Reshaping a nanobody against a sulfurtransferase

The target was a sulfurtransferase from Candidatus Westeberhardia cardiocondylae.

Target sequence: MKSIKNVSVDSDGYLNNIFDWNKNIAIEIANCEGITLSEEHWKIINFFRSFYFHFNTLPSFRILVNKMLKEFENKKCNSCYLFYLFPGGPMKQAVKISGLPKQERCL

Starting nanobody, numbered sequentially along the chain: QVQLQESGGGLVQAGGSLRLSCAASGRTDGVSPMGWFRQAPGKEREFVAAVILRVPRTYYADSVKGRFTISRDNAKNTVFLQMNSLKPEDTAVYYCAGFGPIYSPRDASDADYWGKGTQVTVSS

Structure prediction before any mutation:
């Protein structure tokens, strides 16, 4: 069974190899970020990974907010709730926990 | 429901090559990653190679790295495994597998879909 201490990560804690990711690794990364993963977190992780696997790029914050409107039945559609789920920054923390590459360098 | 069908197996001499194909049909829009596993008699099913269909990312087991190449034809929802420099140790039933986005394509227990398998036999 793979653990975060047995896989390659960069200095910021991002996985170097997307194929090392699994649910247990996601939980460990989240714990290092001070986050206990809930069903709502897993829906967002699933969205990030599905989007990346389909488009070869990360979703924008606007795209994420729009997904929340559809997935959470409008009652959780604002950016405040995203920061509740990911206090250190929704885009940064969700990407890291999803085992996806760091946000684009020169955007 | 997704159906996976392997083809291209057979008997080949050591040092030879084979090309396996795995065609996905049905509701294939959520089948990524895809990969190959193999099972020799009396052994557990082991990971061989994986690809994320729309992302230029592949991964190989150490035992096949440099000899096998996984590739894809996204228009036909087909994944290929080009097997070169085959060894008798490569003899196994080769299985195609499909995965959802929150599952590890290196872990056989995480596969959502399996093909029926295709026999590869490498004679010495």
């Amino acid at each position: 069974m793979k653990s975060i201490k047995n896989v390659s990560v960069d200095s910021d804690g991002y996985l170097n190899n997307i194929f090392d990711w699994n649910k247990n690794i996601a939980i460990e990364i989240a714990n290092c970020e001070g986050i206990t993963l809930s069903e709502e977190h897993w829906k967002i992780i699933n969205f990030f990974r599905s989007f990346y696997f389909h488009f070869n790029t990360l979703p924008s914050f606007r795209i994420l907010v729009n997904k929340m409107l559809k997935e959470f039945e409008n009652k959780k559609c604002n950016s405040c709730y995203l920061f509740y789920l990911f206090p250190g920054g929704p885009m940064k923390q969700a990407v890291k926990i999803s085992g996806l590459p760091k946000q684009e360098r020169c955007l | 429901q997704v159906q996976l069908q392997e083809s291209g197996g057979g008997l080949v001499q050591a040092g030879g090559s084979l090309r396996l194909s795995c065609a996905a049909s049905g509701r294939t829009d959520g089948v990524s990653p895809m990969g190959w596993f193999r099972q020799a008699p009396g052994k557990e099913r082991e990971f061989v190679a994986a690809v994320i269909l729309r992302v230029p990312r592949t991964y190989y087991a150490d035992s096949v790295k440099g000899r096998f190449t996984i590739s894809r034809d996204n228009a036909k929802n087909t994944v290929f495994l080009q097997m070169n420099s085959l060894k008798p140790e490569d003899t196994a039933v080769y299985y195609c597998a499909g995965f959802g986005p929150i599952y590890s394509p290196r872990d056989a227990s995480d596969a959502d879909y399996w093909g029926k398998g295709t026999q590869v036999t490498v004679s010495s």

All structures and binding effects described here were predicted by computation, and none was measured.

Our model suggested that I52N/R57W/S104N greatly hindered recognition of the target. In the starting binder's CDR2, I52 lay against target I18, F19 and F53, and R57 against F19, while S104 in CDR3 only grazed the surface. The mutant could not be placed reliably. A polar asparagine may have suited that hydrophobic patch poorly, though any of the replacements could have contributed.

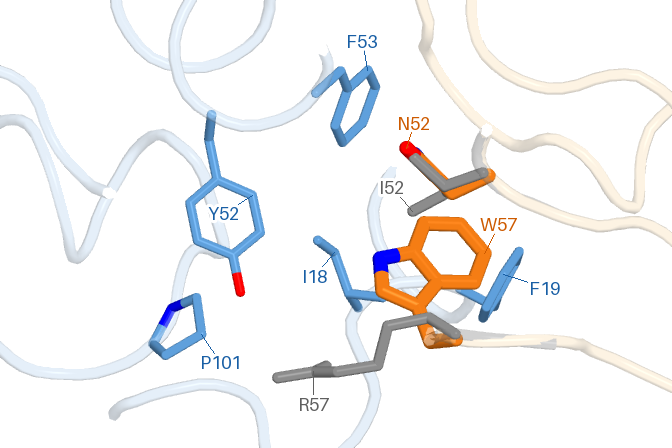
R57W and I52N laid onto the earlier pose near target I18, F19, Y52 and F53, with old side chains gray, new ones orange and target residues blue. Dashes in these pictures mark polar contacts in a single prediction; some don't hold up in repeat predictions, and the text doesn't count them.

The binder bearing R57S/D107S was predicted to stick better than the starting design, and it became the incumbent. Serine kept position 57 against target F19, so that contact did not need a long, charged side chain. Position 107 in CDR3 had no lasting contact in either form. Elsewhere, binder D29 gained a backbone hydrogen bond to target H54, which may have helped.

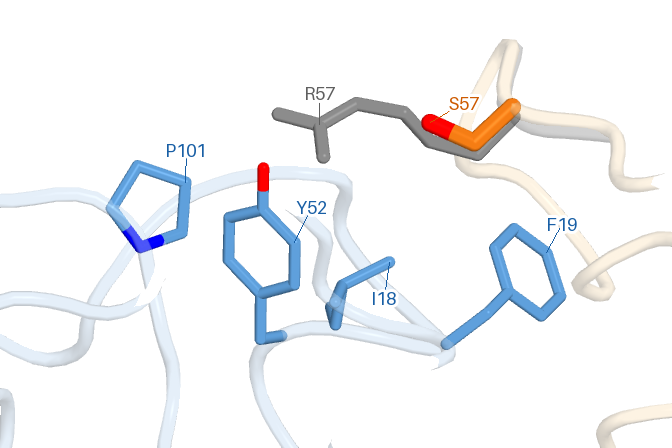
R57S beside target I18, F19 and Y52.

With P33W/I52Y/V55I, predicted affinity fell far below the incumbent's. Binder P33 in CDR1 and I52 and V55 in CDR2 had all converged on target F53, and each replacement added bulk. No trustworthy pose emerged, so crowding around that ring was only a plausible explanation.

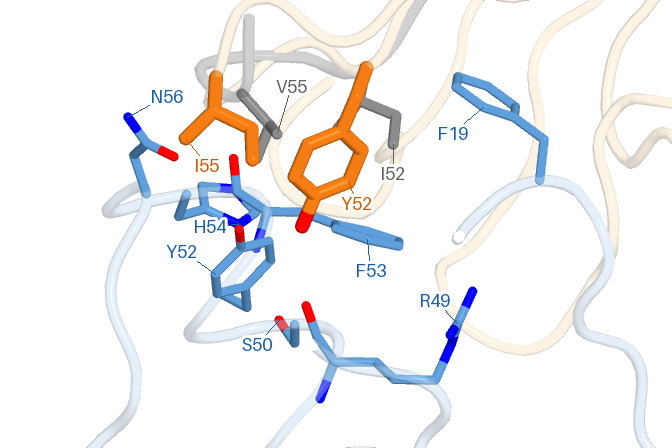
I52Y and V55I laid onto the earlier pose, with target F19, Y52, F53 and N56.

The binder was altered by D29T/Y103W/S104L, and its modelled grip loosened sharply. T29 lacked the bond that D29 had made to target H54. In CDR3, Y103 had rested on target K23 and S104 had brushed F19, W21 and N22, but their replacements merely skimmed N46. The binder had shifted to a different pose, perhaps because the enlarged loop no longer fitted the old one.

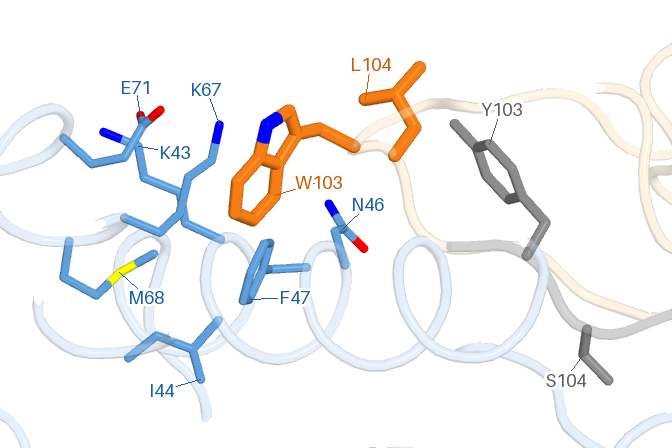
Y103W and S104L, with the old binder laid onto the new pose near target K43, N46 and F47.

Y59W/S104D was computed to make a much worse binder, with no dependable pose. Y59 in CDR2 had leaned on target F19, where tryptophan may have been too large. Aspartate at binder position 104 also brought a negative charge near target D20, another possible cost.

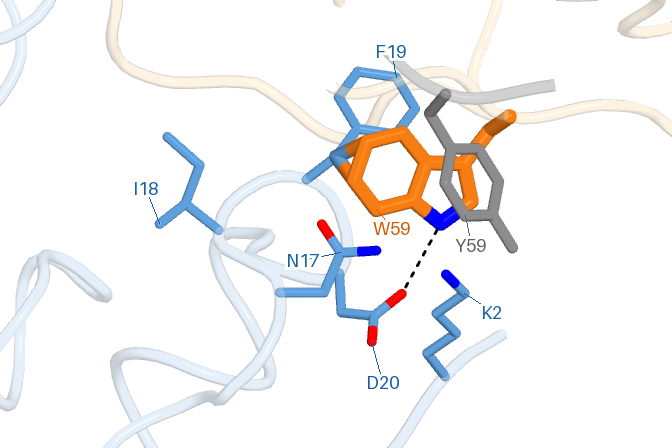
Y59W among target N17, I18, F19 and D20.

S57P/D110E improved predicted affinity, and both replacements were carried forward. Proline touched target F19 more lightly than serine had, binder V55 lost its contact with target N56, and position 110 in CDR3 had no steady partner before or after. The contacts did not explain the gain, although proline might have stiffened CDR2 in a useful shape.

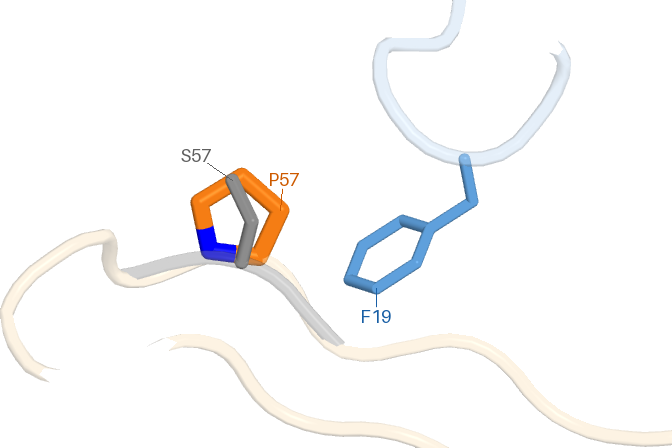
S57P next to target F19.

Our model suggested that S32L/I102L/Y103K enhanced recognition, making this mutant the new incumbent. In CDR1, L32 reached target H54 as well as the F53 that serine had met. In CDR3, L102 kept target W21, K23 and N46 and added I45, while K103 gave up the tyrosine's contact with K23 and only brushed W21 and R49. The leucines' added nonpolar contact may have outweighed the losses, which included binder L53's contact with target H54 and a backbone hydrogen bond between binder R54 and target F53.

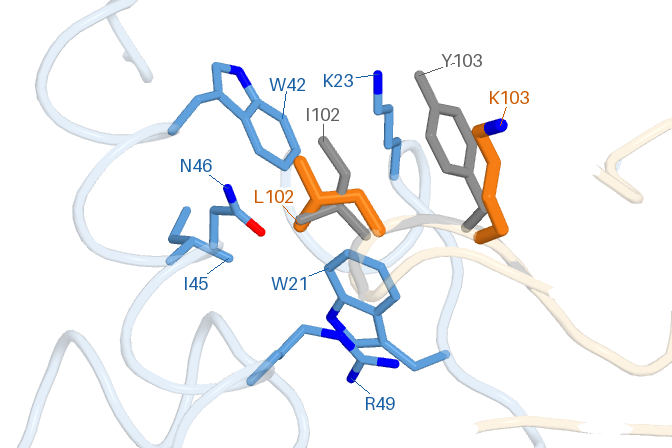
I102L and Y103K with target W21, K23, I45, N46 and R49.

The binder bearing V51F/R54P was expected to stick far worse than the incumbent, and its placement was uncertain. In CDR2, V51 had hardly reached target F19, while R54 had lain against H54. A bulky ring or a backbone-restricting proline could have distorted the stretch that held binder I52 in place.

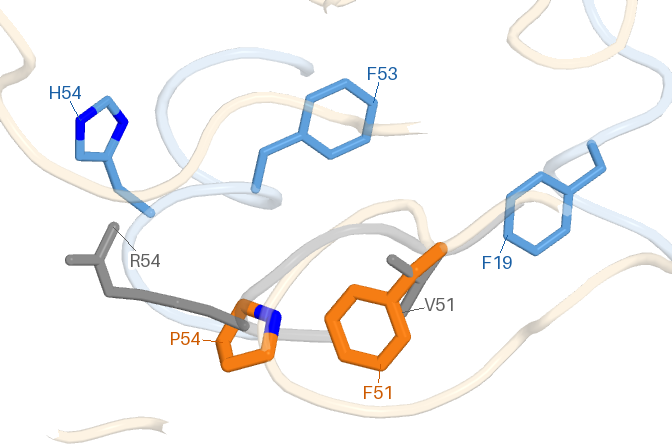
R54P and V51F laid onto the earlier pose beside target F19, F53 and H54.

With T58G/S104N, predicted affinity roughly matched that of the incumbent, which was retained. N104 turned a glancing contact into a hydrogen bond to the backbone of target W21, while G58 in CDR2 lost a faint touch on F19. Binder F47 took over from A50 on target F19, and binder L53 from V55 on target Y52 and F53. The same aromatic residues stayed covered, which may explain the even result.

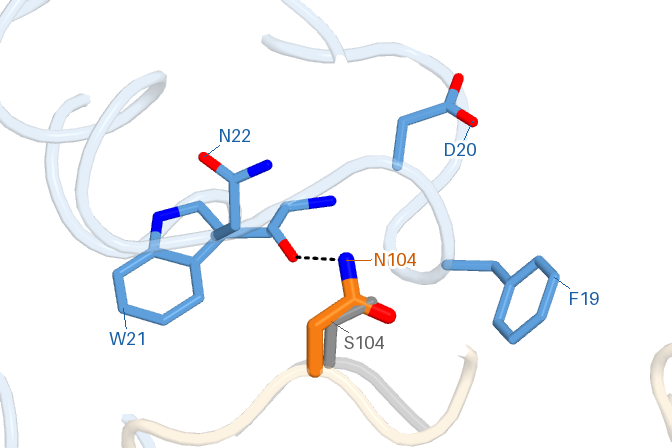
S104N near target F19, D20, W21 and N22.

When the binder was altered by A50V/R54T, its computed grip loosened. Valine at position 50 in CDR2 still met target F19, but T54 lost the arginine's contact with H54. Binder P57 settled against target I18 and F19 without making up the difference. Threonine may simply have lacked the reach of arginine.

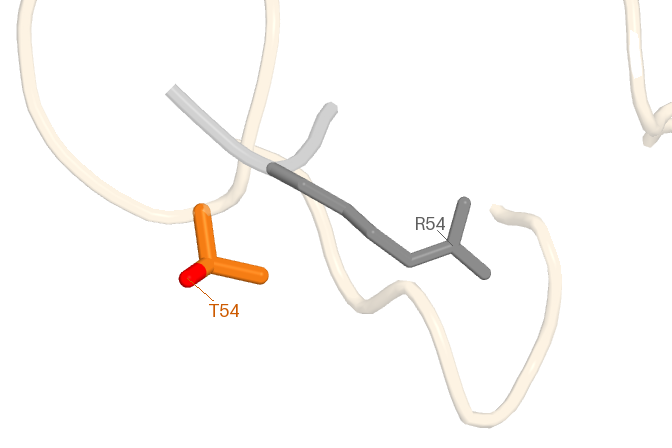
R54T, with the old binder laid onto the new pose and no target residue near enough to draw.

L32S/K103G/S104N was predicted to be about neutral, so the incumbent stayed. S32 kept target F53 but let go of H54, G103 only skimmed R49, and N104 again bonded to the W21 backbone. Binder L53 regained target H54, binder R54 recovered its backbone bond with target F53, and binder P101 traded target F53 for N46. Gains and losses apparently balanced, and the lysine at 103 seemed dispensable.

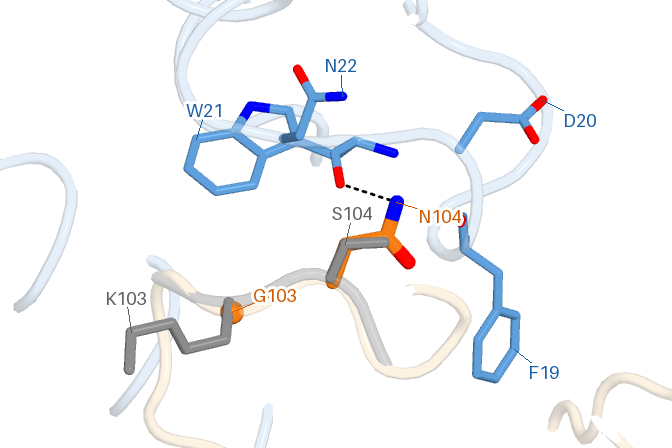
S104N and K103G alongside target F19, D20, W21 and N22.

R54Q/Y59L severely weakened predicted affinity and left no convincing pose. Binder R54 had contacted target H54, and Y59 had covered N17 and F19. Shortening both side chains may have removed support on two sides of CDR2 at once.

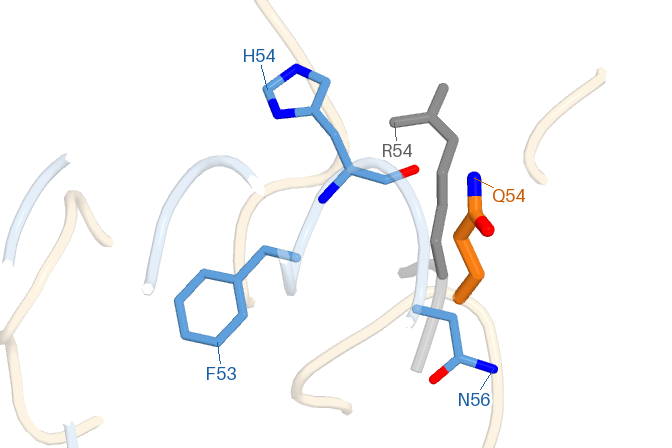
R54Q laid onto the earlier pose near target F53, H54 and N56.

Our model suggested that A50S/L102F/E110F strongly hindered recognition, and it could not settle on a bound arrangement. Binder A50 had sat against target F19, L102 had nestled among W21, K23, I45 and N46, and E110 had made no lasting contact. A hydroxyl beside F19, a rigid ring in the leucine's space and a possibly exposed phenylalanine at 110 were all candidate causes.

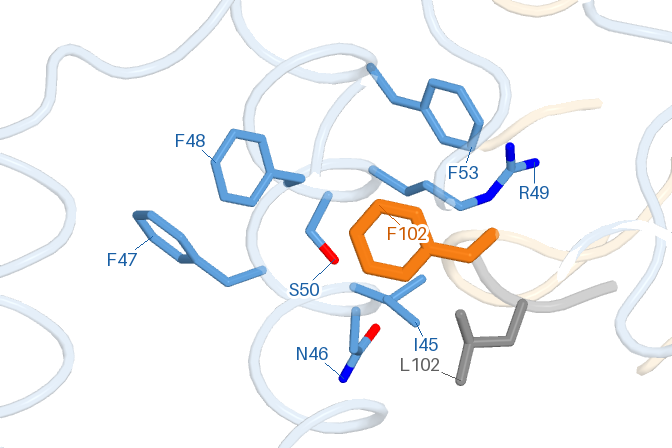
L102F laid onto the earlier pose, with target I45, N46, R49 and F53.

The binder bearing A50I/P101E was predicted to stick far less well than the incumbent. I50 still met target F19. In CDR3, E101 kept the proline's contacts with target R49, S50 and F53, including the backbone hydrogen bond to R49, and added N46, while binder L102 lost target I45. Such modest changes did not account for so large a drop. Lost proline rigidity or extra bulk at position 50 might have mattered.

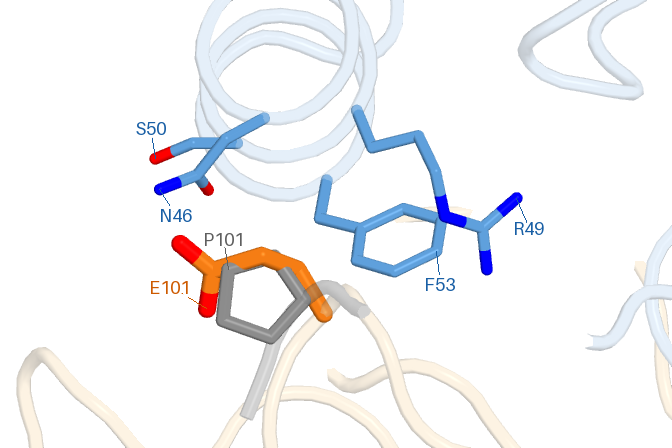
P101E against target N46, R49, S50 and F53.

With L32M/L102F, modelled affinity dropped steeply, and no reliable pose was found. Binder L32 had covered target F53 and H54, and L102 had reached from W21 to I45. Both mutants containing F102 had now fared badly, hinting that the site could not take an aromatic ring, though neither isolated that replacement.

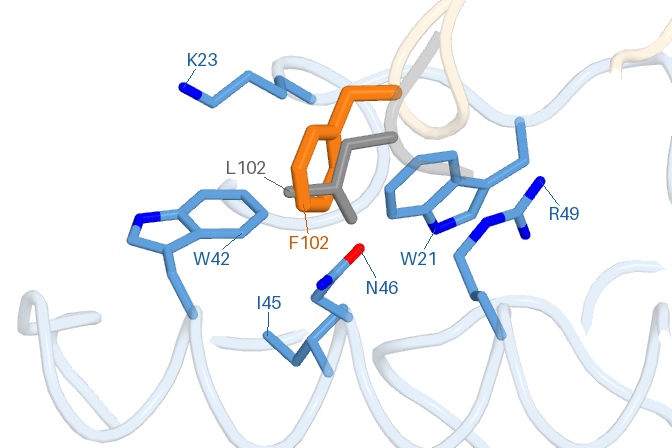
L102F among target W21, K23, W42, I45 and N46.

Altering the binder by D29Q/I52V/P56S loosened its predicted grip. Q29 lost the backbone bond to target H54, the shorter V52 held I18 and F19 but no longer reached F53, and S56 lost a slight touch on target N56. CDR2 appeared to rearrange: binder R54 left target H54, binder L53 replaced V55 on target Y52 and F53, and binder P57 met F19. The thinner coverage of H54 may have been part of the cost.

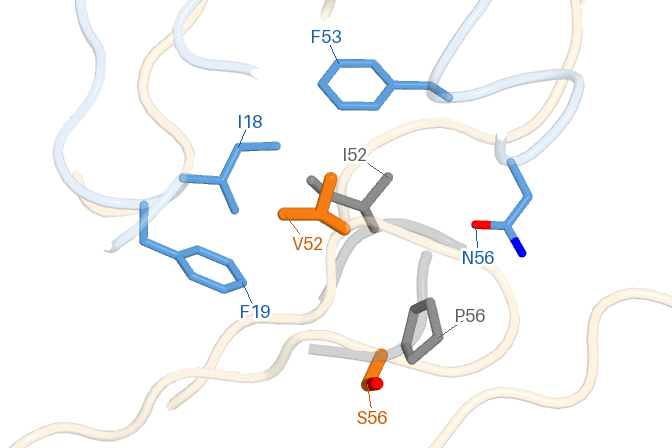
I52V and P56S with target I18, F19, F53 and N56.

I52F/V55H was computed to give a far poorer binder. F52 retained the isoleucine's partners, target I18, F19 and F53, but the more polar H55 lost the valine's hold on target Y52 and F53. New contacts from binder L32 to target S50 and binder L53 to target H54 did not compensate. Uncovering target Y52, or straining to fit the larger ring, could have been responsible.

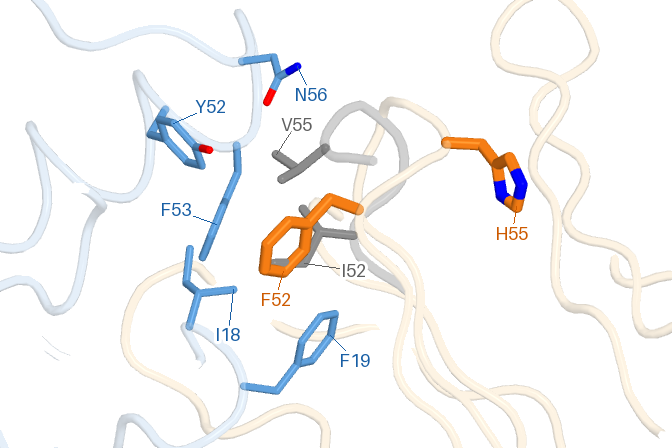
I52F and V55H near target I18, F19, Y52 and F53.

L32Y/R54S weakened predicted affinity. Y32 touched target F53 and H54 as leucine had, whereas S54 lost contact with H54. Binder V55 also came off target Y52 and F53, while binder L53 picked up F53 and N56, and binder P57 reached I18. As with threonine, a short side chain at 54 may have let the loop slip.

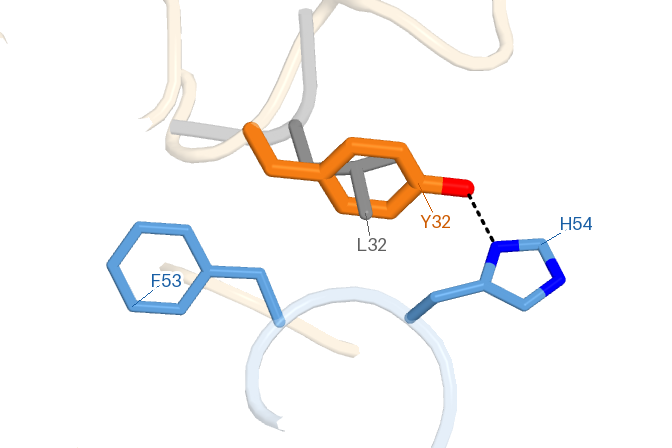
L32Y beside target F53 and H54.

Our model suggested that R54N/P56V/R106S greatly hindered recognition. Binder N54 and V56 made no lasting contacts, where their predecessors had met target H54 and grazed N56. In CDR3, R106 had lain on target F19 and formed a salt bridge with D20, but serine only brushed K2 and F19. Those losses probably outweighed any relief from moving a positive charge away from target K2.

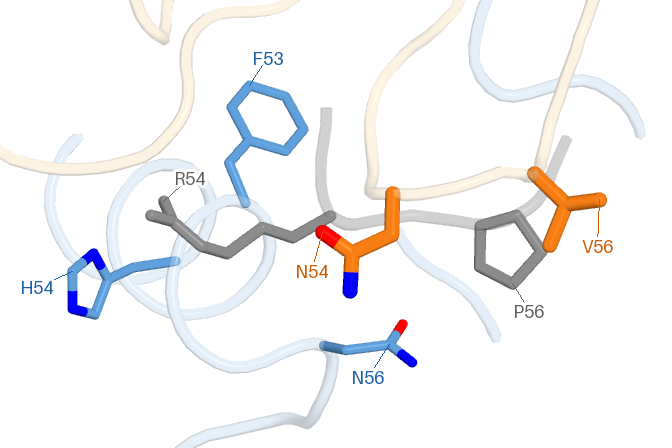
R54N and P56V near target F53, H54 and N56.

The best design overall was the incumbent established by S32L/I102L/Y103K. It differed from the start by S32L/R57P/I102L/Y103K/D107S/D110E and was predicted to bind far better, with a confidently modelled interface.

Final sequence: QVQLQESGGGLVQAGGSLRLSCAASGRTDGVLPMGWFRQAPGKEREFVAAVILRVPPTYYADSVKGRFTISRDNAKNTVFLQMNSLKPEDTAVYYCAGFGPLKSPRSASEADYWGKGTQVTVSS

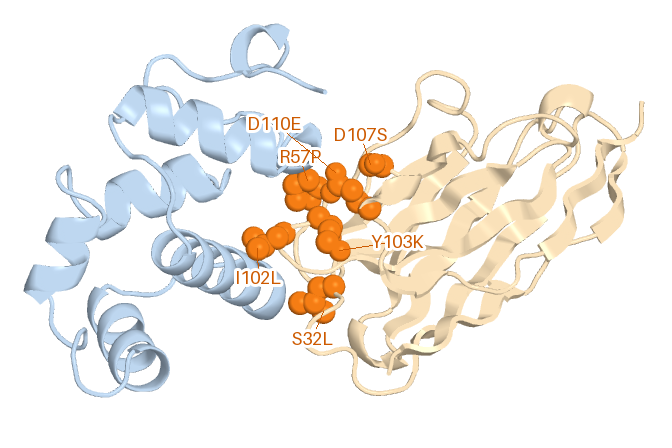
The whole final complex, with the target pale blue, the binder pale orange and side chains that differ from the start as orange spheres.

The predictions favored a binder that surrounded target F19 and F53 with closely fitting, mostly nonpolar side chains. Binder A50, Y59 and P105 gathered around F19, binder L32, P33, V55 and P101 around F53, and I52 bridged the two. Leucine at binder position 102 extended the interface across target W21, K23, I45 and N46. The favored polar contacts were backbone hydrogen bonds from binder D29 to target H54 and binder P101 to target R49, plus the salt bridge from binder R106 to target D20. A long arginine at binder position 54 helped cover H54.

Binder positions 57, 103, 107 and 110 had room for change, and 104 tolerated asparagine. The predictions disfavored every mutant that replaced the small A50, the branched I52 or V55, the long R54 or the aromatic Y59, as well as those that put phenylalanine at 102 or gave up P101 or R106. Because replacements always came in groups, each of these preferences was an inference. Together they favored preserving the fit around the two target phenylalanines, extending it with medium-sized aliphatic side chains, and avoiding extra bulk or polarity at its center.